Nanobody swaps against Psychroflexus phosphoribosylpyrophosphate synthetase

The binder covers a surface of Psychroflexus phosphoribosylpyrophosphate synthetase formed by strands, a neighboring helix and nearby loops. All structures and effects on binding described here are computed, and none has been tested experimentally.

Target sequence: MDTQTLSQKIEELKQKGYLVNYSVKDNRIVNQDEKIELKIDDLIIDDFFRFEGMSNPSDTSILYAINTENGKKGTLVEGYGVNSSISKALAEKIK

Starting binder, a 126-residue nanobody: QVQLVESGGGLVQAGGSLRLSCAASGNISSLYIMGWYRQTPGSQRELVATINRRGRSPAGNTNYVDSVKGRFTISGDNAKNTVYLQMSSLKPEDTAVYYCNLFALDLETGPFKDYWGQGTQVTVSS

Here is the predicted structure of the unmutated complex.
Amino acid sequence: MDTQTLSQKIEELKQKGYLVNYSVKDNRIVNQDEKIELKIDDLIIDDFFRFEGMSNPSDTSILYAINTENGKKGTLVEGYGVNSSISKALAEKIK
Amino acid sequence: QVQLVESGGGLVQAGGSLRLSCAASGNISSLYIMGWYRQTPGSQRELVATINRRGRSPAGNTNYVDSVKGRFTISGDNAKNTVYLQMSSLKPEDTAVYYCNLFALDLETGPFKDYWGQGTQVTVSS
Repeated sequence: MDTQTLSQKIEELKQKGYLVNYSVKDNRIVNQDEKIELKIDDLIIDDFFRFEGMSNPSDTSILYAINTENGKKGTLVEGYGVNSSISKALAEKIK
Repeated sequence: QVQLVESGGGLVQAGGSLRLSCAASGNISSLYIMGWYRQTPGSQRELVATINRRGRSPAGNTNYVDSVKGRFTISGDNAKNTVYLQMSSLKPEDTAVYYCNLFALDLETGPFKDYWGQGTQVTVSS
């Protein structure tokens, strides 16, 4: 668990060059800024961070520091408590 | 099944040192967080220190509660899925049951989960 808030850690990562906002849409990782899909095979996870909800610990958020083969560094947030199939794709990547 | 085995607790005089260790076994992901929490009777379990997986990340992936900074050091051996807590300059207020924690993806059952050890008593006498 990190002592910083999710927003603080995202800002820290932006200062380190993690500028792209990645998200999950329809079982795909999307660069929100360009509306372009990131292929899982191109994804590199540099680090990850856990943040718990204050009212409900099952509301855990995971922040990923993502790199790619083309060097477009960014962040991706995945929440538990939201049914997301990207958890399976990320799980395969981090096996 | 994921299991955690803790060791290294005991009785020590104030100013002394102890080293706790915790080994994780089972089929877990390459990305995980391990750490130590502690608890005194009548209180909630509180964070002591955590260390993130060391993959490609630099050594700055540790976190400590303020009361132990400069006195405790968390380190890991990722080849053995083992974490250590080196406790130095121990004070009576460090007396507690210390619990190993693992936050990891259980490759057999699915999502990220917290796993806990059974706890090891640390007692610091004045």

Numbering runs sequentially along each chain and follows no antibody scheme. Every swap is in the binder.

Round 1. S57R, in CDR2, is predicted to make the binder stickier and is carried forward. Serine hydrogen-bonds to target D47 and the D46 backbone, whereas arginine only grazes target I45 and D46. Binder N61 gains packing on target F49. Positive charge may suit this acidic patch, but the direct contacts do not explain the gain.

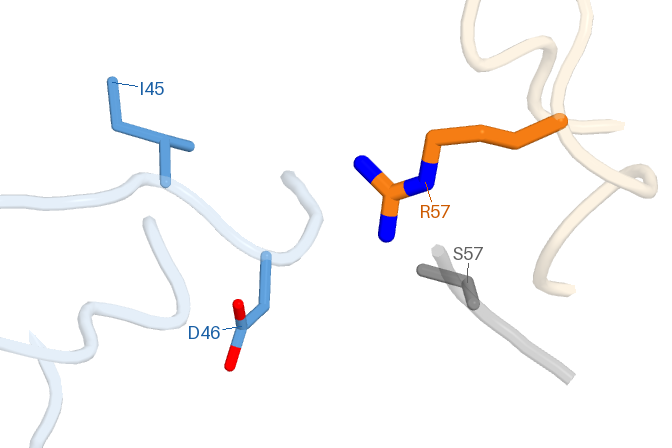
S57R near target I45 and D46, with the old side chain gray, the new one orange and target residues blue. Only one of the repeated predictions is pictured each time, with dashes for its possible hydrogen bonds; the text goes by what most predictions agree on, which may be fewer bonds.

Round 2. Together, L31K, N52R, R54Q and L105D amount to a large predicted downgrade and are dropped. No reliable complex emerges. Binder L31 (CDR1) and L105 (CDR3) normally flank target I94, while N52 and R54 (CDR2) hydrogen-bond along target D46 to F48. Charging two hydrophobic contacts is a plausible cause, though no swap is isolated.

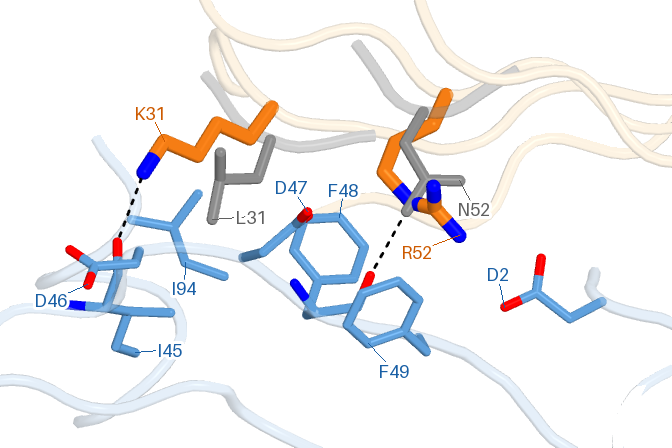
N52R and L31K with target I45 to F49 and I94.

Round 3. The Y32W, D114Y variant is predicted to bind less tightly than the best design so far and is set aside. CDR1 position 32 only brushes target F48 either way. In CDR3, tyrosine trades the salt bridge to target R50 for packing on it and hydrogen bonds to target E52 and T60. The binder shifts, losing the backbone pairing of its S30 with target I94, so the new bonds may not repay the losses.

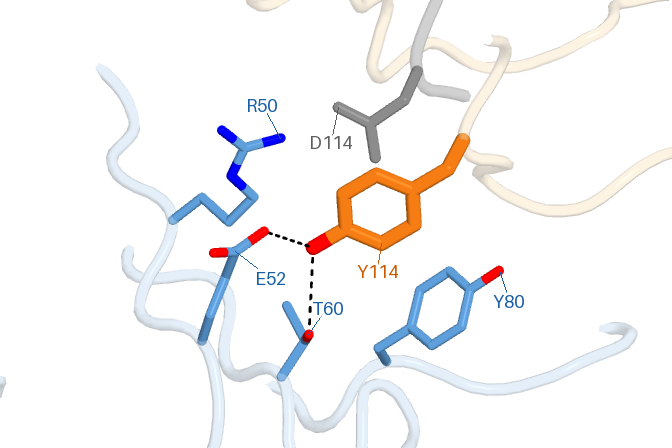
D114Y with target R50, E52, T60 and Y80.

Round 4. For predicted binding, I33T in CDR1 is inconsequential, and it is not kept. Isoleucine packs on target F48, which the smaller, more polar threonine hardly reaches. Binder F112 also leaves that ring, but binder N52 moves onto it, perhaps compensating.

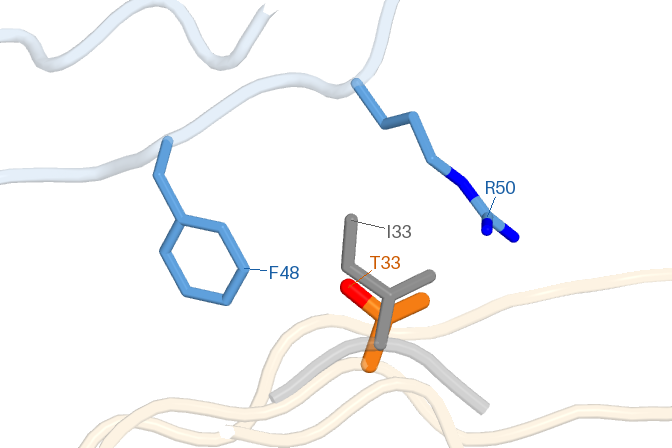
I33T with target F48 and R50.

Round 5. S30V, I33Y, L105F and G110A render the binder far less sticky in the model and are discarded. Before the swaps, binder S30 hydrogen-bonds to target I94, I33 rests on target F48, L105 lies against target A91, I94 and K95, and G110 skims target A91. The variant has no dependable pose, so crowding by the added rings is only a guess.

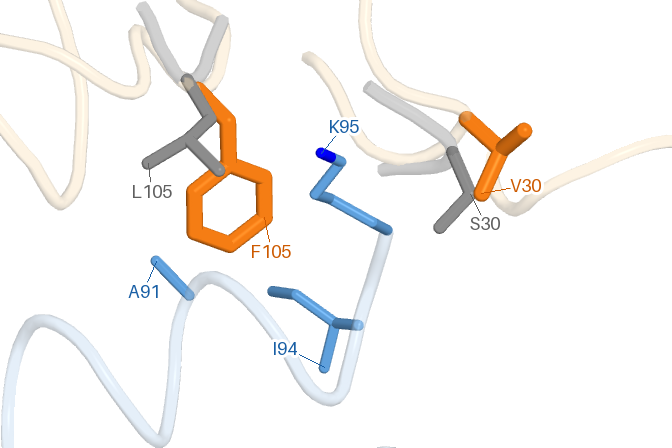
L105F and S30V with target A91, I94 and K95.

Round 6. L31F with F103Q counts as neutral for predicted binding, and neither is retained. Phenylalanine at 31 keeps leucine's contacts with target I45, F48 and I94. In CDR3, glutamine gives up packing on target F48, I62 and Y80 but hydrogen-bonds to target R50. Binder R57 gains a salt bridge to target D46, so gains and losses may balance.

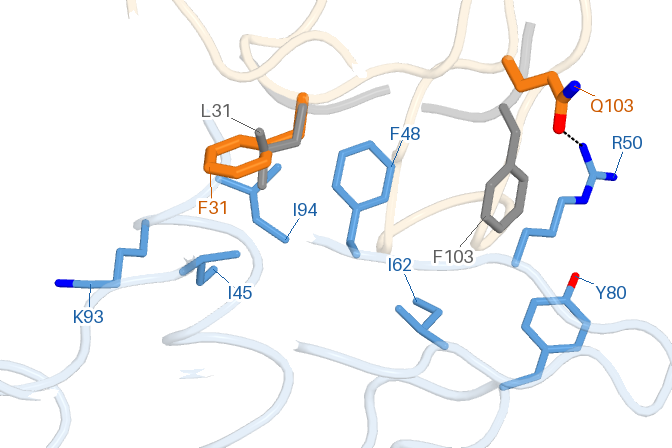
L31F and F103Q with target I45, F48, R50, I62, Y80 and I94.

Round 7. The L107S, P111R variant, altered in CDR3, is expected to bind more tightly and becomes the best design so far. Serine loses leucine's packing on target K95. Arginine lightly touches target G81 and N83 to S85, where proline has no lasting contact. Binder F103 and F112 lose contacts with target Y80, leaving the improvement unexplained.

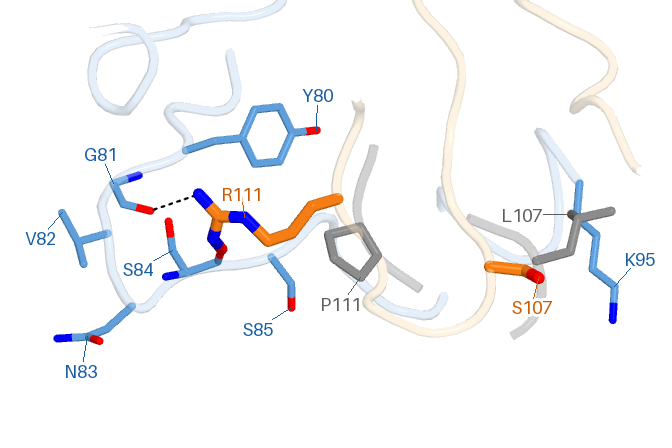
P111R and L107S with target Y80 to S85 and K95.

Round 8. Combining I33L, T50S, N101G and T109R is computed to be very harmful, and the set is rejected. No credible pose remains. Binder I33 normally packs on target F48, while T50, N101 and T109 only skim target M1, R50 and S85, respectively. Glycine at the base of CDR3 might loosen that loop, but the cause is unresolved.

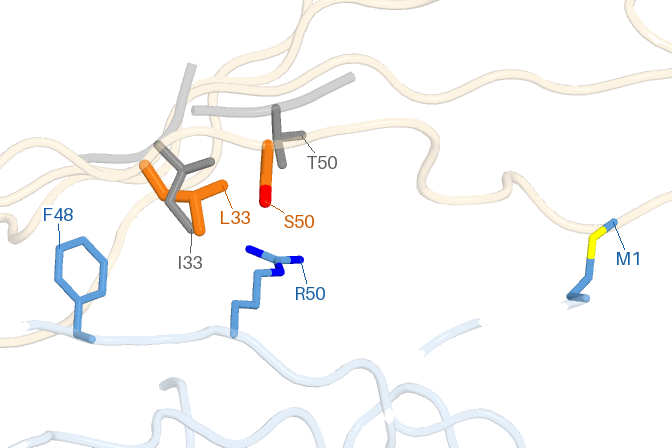
I33L and T50S with target M1, F48 and R50.

Round 9. R53M, A104L, F112P and K113V make the binder stickier by prediction, and all are carried forward. Position 112 in CDR3 exchanges packing on target F48 and I62 for packing on target Y80. Position 53 loses a glancing contact with target F48, and 104 and 113 stay off the target. Binder S29 and L31 gain packing on target K95 and D47, respectively. Proline may help shape the loop, but no swap can be credited alone.

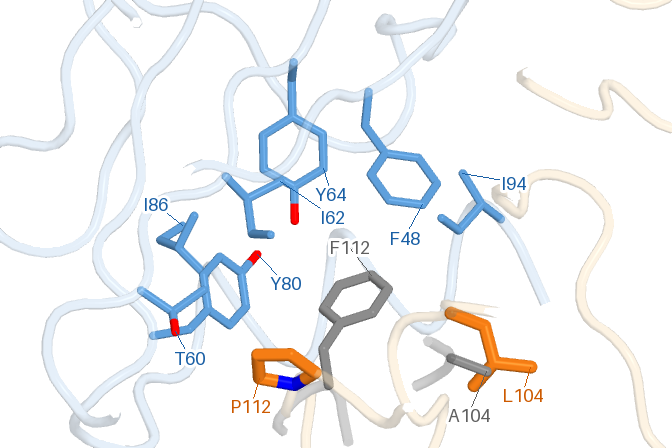
F112P and A104L with target F48, I62, Y64 and Y80.

Round 10. N52I, in CDR2, is a predicted downgrade and is not adopted. Asparagine hydrogen-bonds to target D47 and the F48 backbone, which isoleucine's hydrocarbon side chain cannot do. It packs on target F49 instead, and binder N61 loses its bonds to target D2 and K9. This exposed strand edge appears to favor a polar partner.

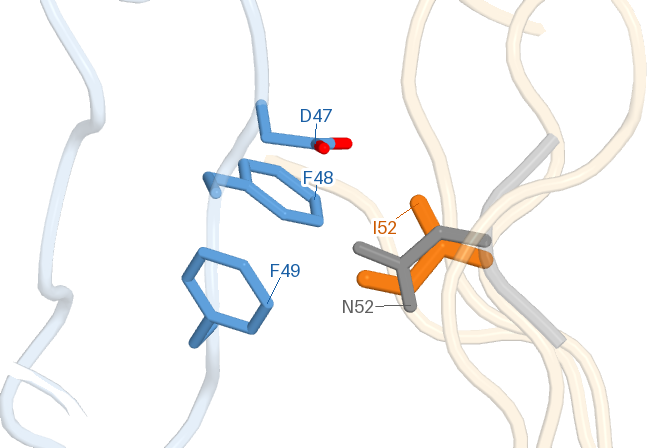
N52I with target D47, F48 and F49.

Round 11. With S30V and I33M in CDR1, the binder is expected to hold less tightly, so both are dropped. Valine keeps the backbone pairing with target I94 and packs on I94 and K95, but lacks serine's additional hydrogen bond. Methionine leaves target F48 and only grazes R50. Either change, or the loosened framework contacts with target D2 and K9, could account for the decline.

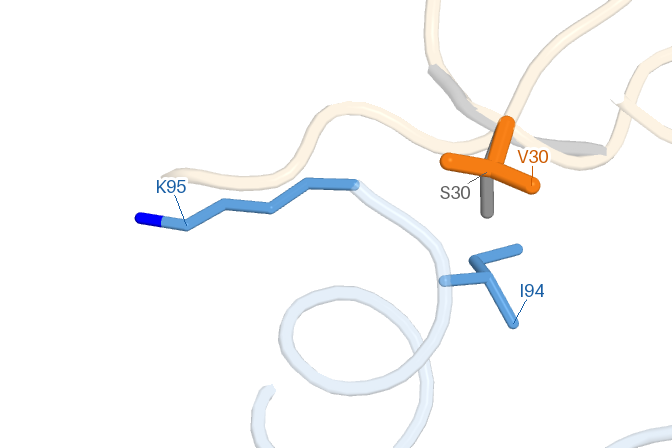
S30V with target I94 and K95.

Round 12. R57K with F103N is harmful to modeled binding and is discarded. Arginine now packs on target D46 and bonds to its backbone, whereas lysine makes no steady contact despite the same charge. Asparagine scarcely reaches the target F48, R50 and I62 patch that phenylalanine covers. Unlike glutamine in round 6, it forms no bond to R50, possibly because it is shorter.

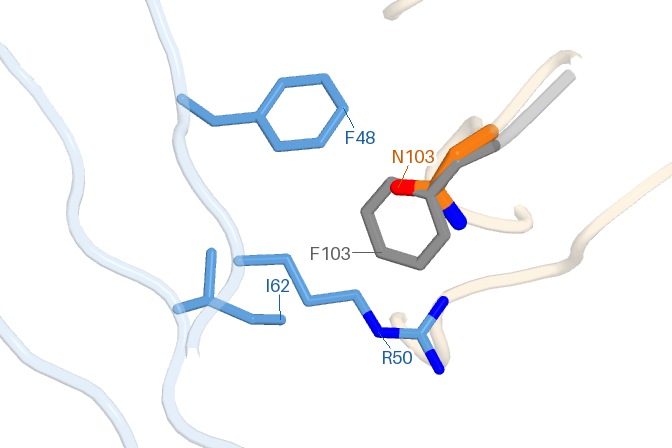
F103N with target F48, R50 and I62.

Round 13. I33L, N52G, R54K and R57G leave the binder less sticky in the prediction and are not kept. Leucine extends packing from target F48 to F49 and R50. However, G52 loses asparagine's hydrogen bonds, K54 loses a faint contact, and G57 trades target D46 for a backbone bond to D47. The weakened CDR2 contacts may outweigh the extra packing.

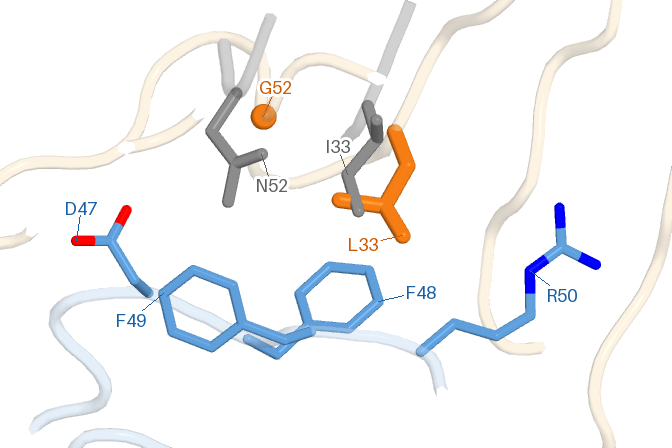
I33L and N52G with target D47 to R50.

Round 14. Y32H, in CDR1, is a neutral swap for predicted binding, and tyrosine stays. Both rings merely brush target F48, which suggests that this position contributes little directly.

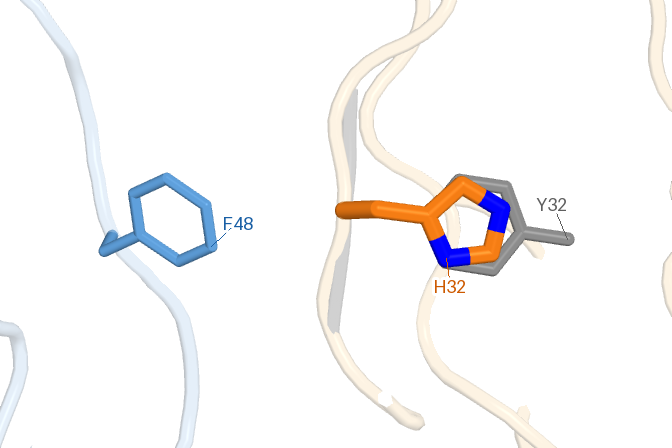
Y32H beside target F48.

Round 15. The S30A, R54Y, F103Y, S107T variant is predicted to bind less tightly than the best design so far and is rejected. Alanine keeps only the backbone pairing with target I94, and Y103 retains target F48 and R50 but loses I62. Y54 gains a hydrogen bond to target D47, and T107 extends from target K95 to A91 and E92. These additions apparently fail to offset the losses, which include binder N52 and R57 packing on the target's aspartates.

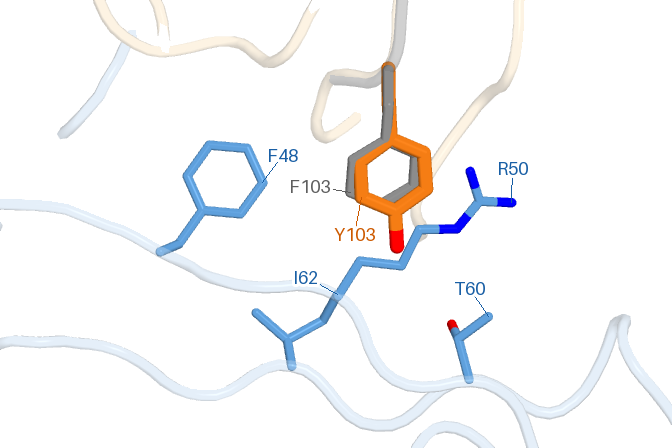
F103Y with target F48, R50, T60 and I62.

Round 16. For predicted binding, L105D in CDR3 is severely harmful, and it is dropped. Leucine now sits against target F48, I62 and Y64. Aspartate hydrogen-bonds to target Y64 and touches A91 but abandons F48 and I62. Placing a charge in this hydrophobic patch probably costs much more than the new bond returns.

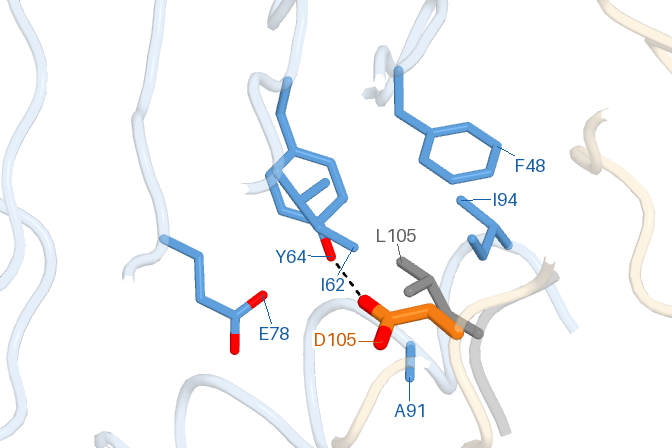
L105D with target F48, I62, Y64, E78, A91 and I94.

Round 17. R111E, in CDR3, makes the modeled binder no more or less sticky and is not retained. Arginine skims target Y80, G81 and N83, while glutamate packs on Y80 and hydrogen-bonds to it. Binder S29 loses target K95, and binder D114 approaches the like-charged target E52, possibly canceling the gain.

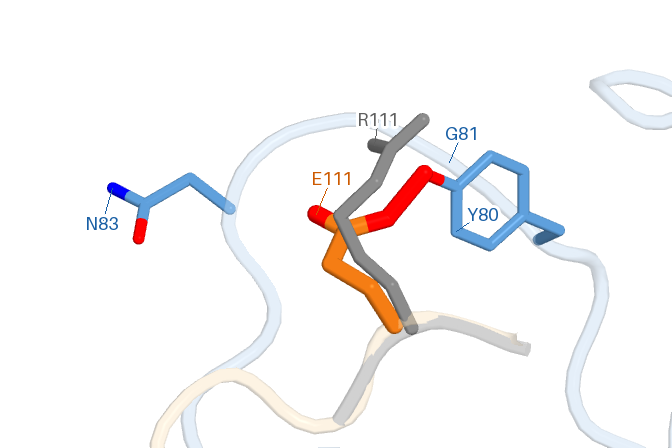
R111E with target Y80, G81 and N83.

The best design overall comes from round 9. It carries R53M, S57R, A104L, L107S, P111R, F112P and K113V, and is predicted to bind far better than the start, with a confidently modeled interface.

Final binder: QVQLVESGGGLVQAGGSLRLSCAASGNISSLYIMGWYRQTPGSQRELVATINMRGRRPAGNTNYVDSVKGRFTISGDNAKNTVYLQMSSLKPEDTAVYYCNLFLLDSETGRPVDYWGQGTQVTVSS

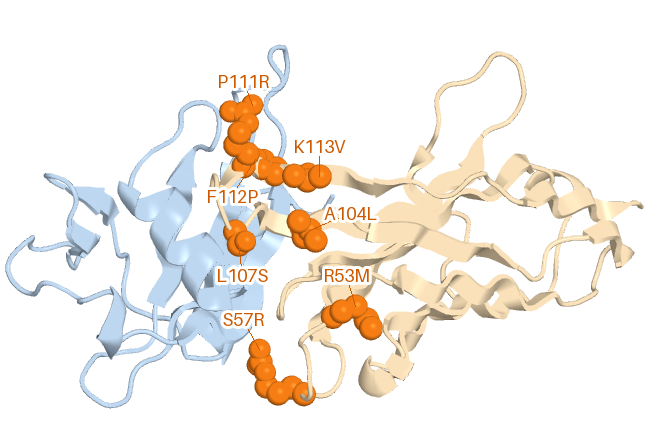
The final complex, with the target pale blue, the binder pale orange and side chains that differ from the start as orange spheres.

The predictions favor hydrophobic cover for target F48, I62, Y64 and I94, supplied by binder L31, I33, F103 and L105, with P112 on target Y80 nearby. Leucine at 105 has the clearest support. Position 33 tolerates threonine, and F31 with Q103 is tolerated as a pair. Positions 32 and 111 also accept the alternatives tried.

Around that patch, the models favor polar partners: binder N52 for target D47 and the F48 backbone, and R57 near target D46. Binder S30 bonds to the target I94 backbone, D114 pairs with target R50, and framework N61 and N63 engage the target's N-terminal region, although these contributions are never isolated. The predictions argue most directly against aspartate at 105 and a hydrophobic replacement at 52, and more generally against giving up established contacts just to add new ones.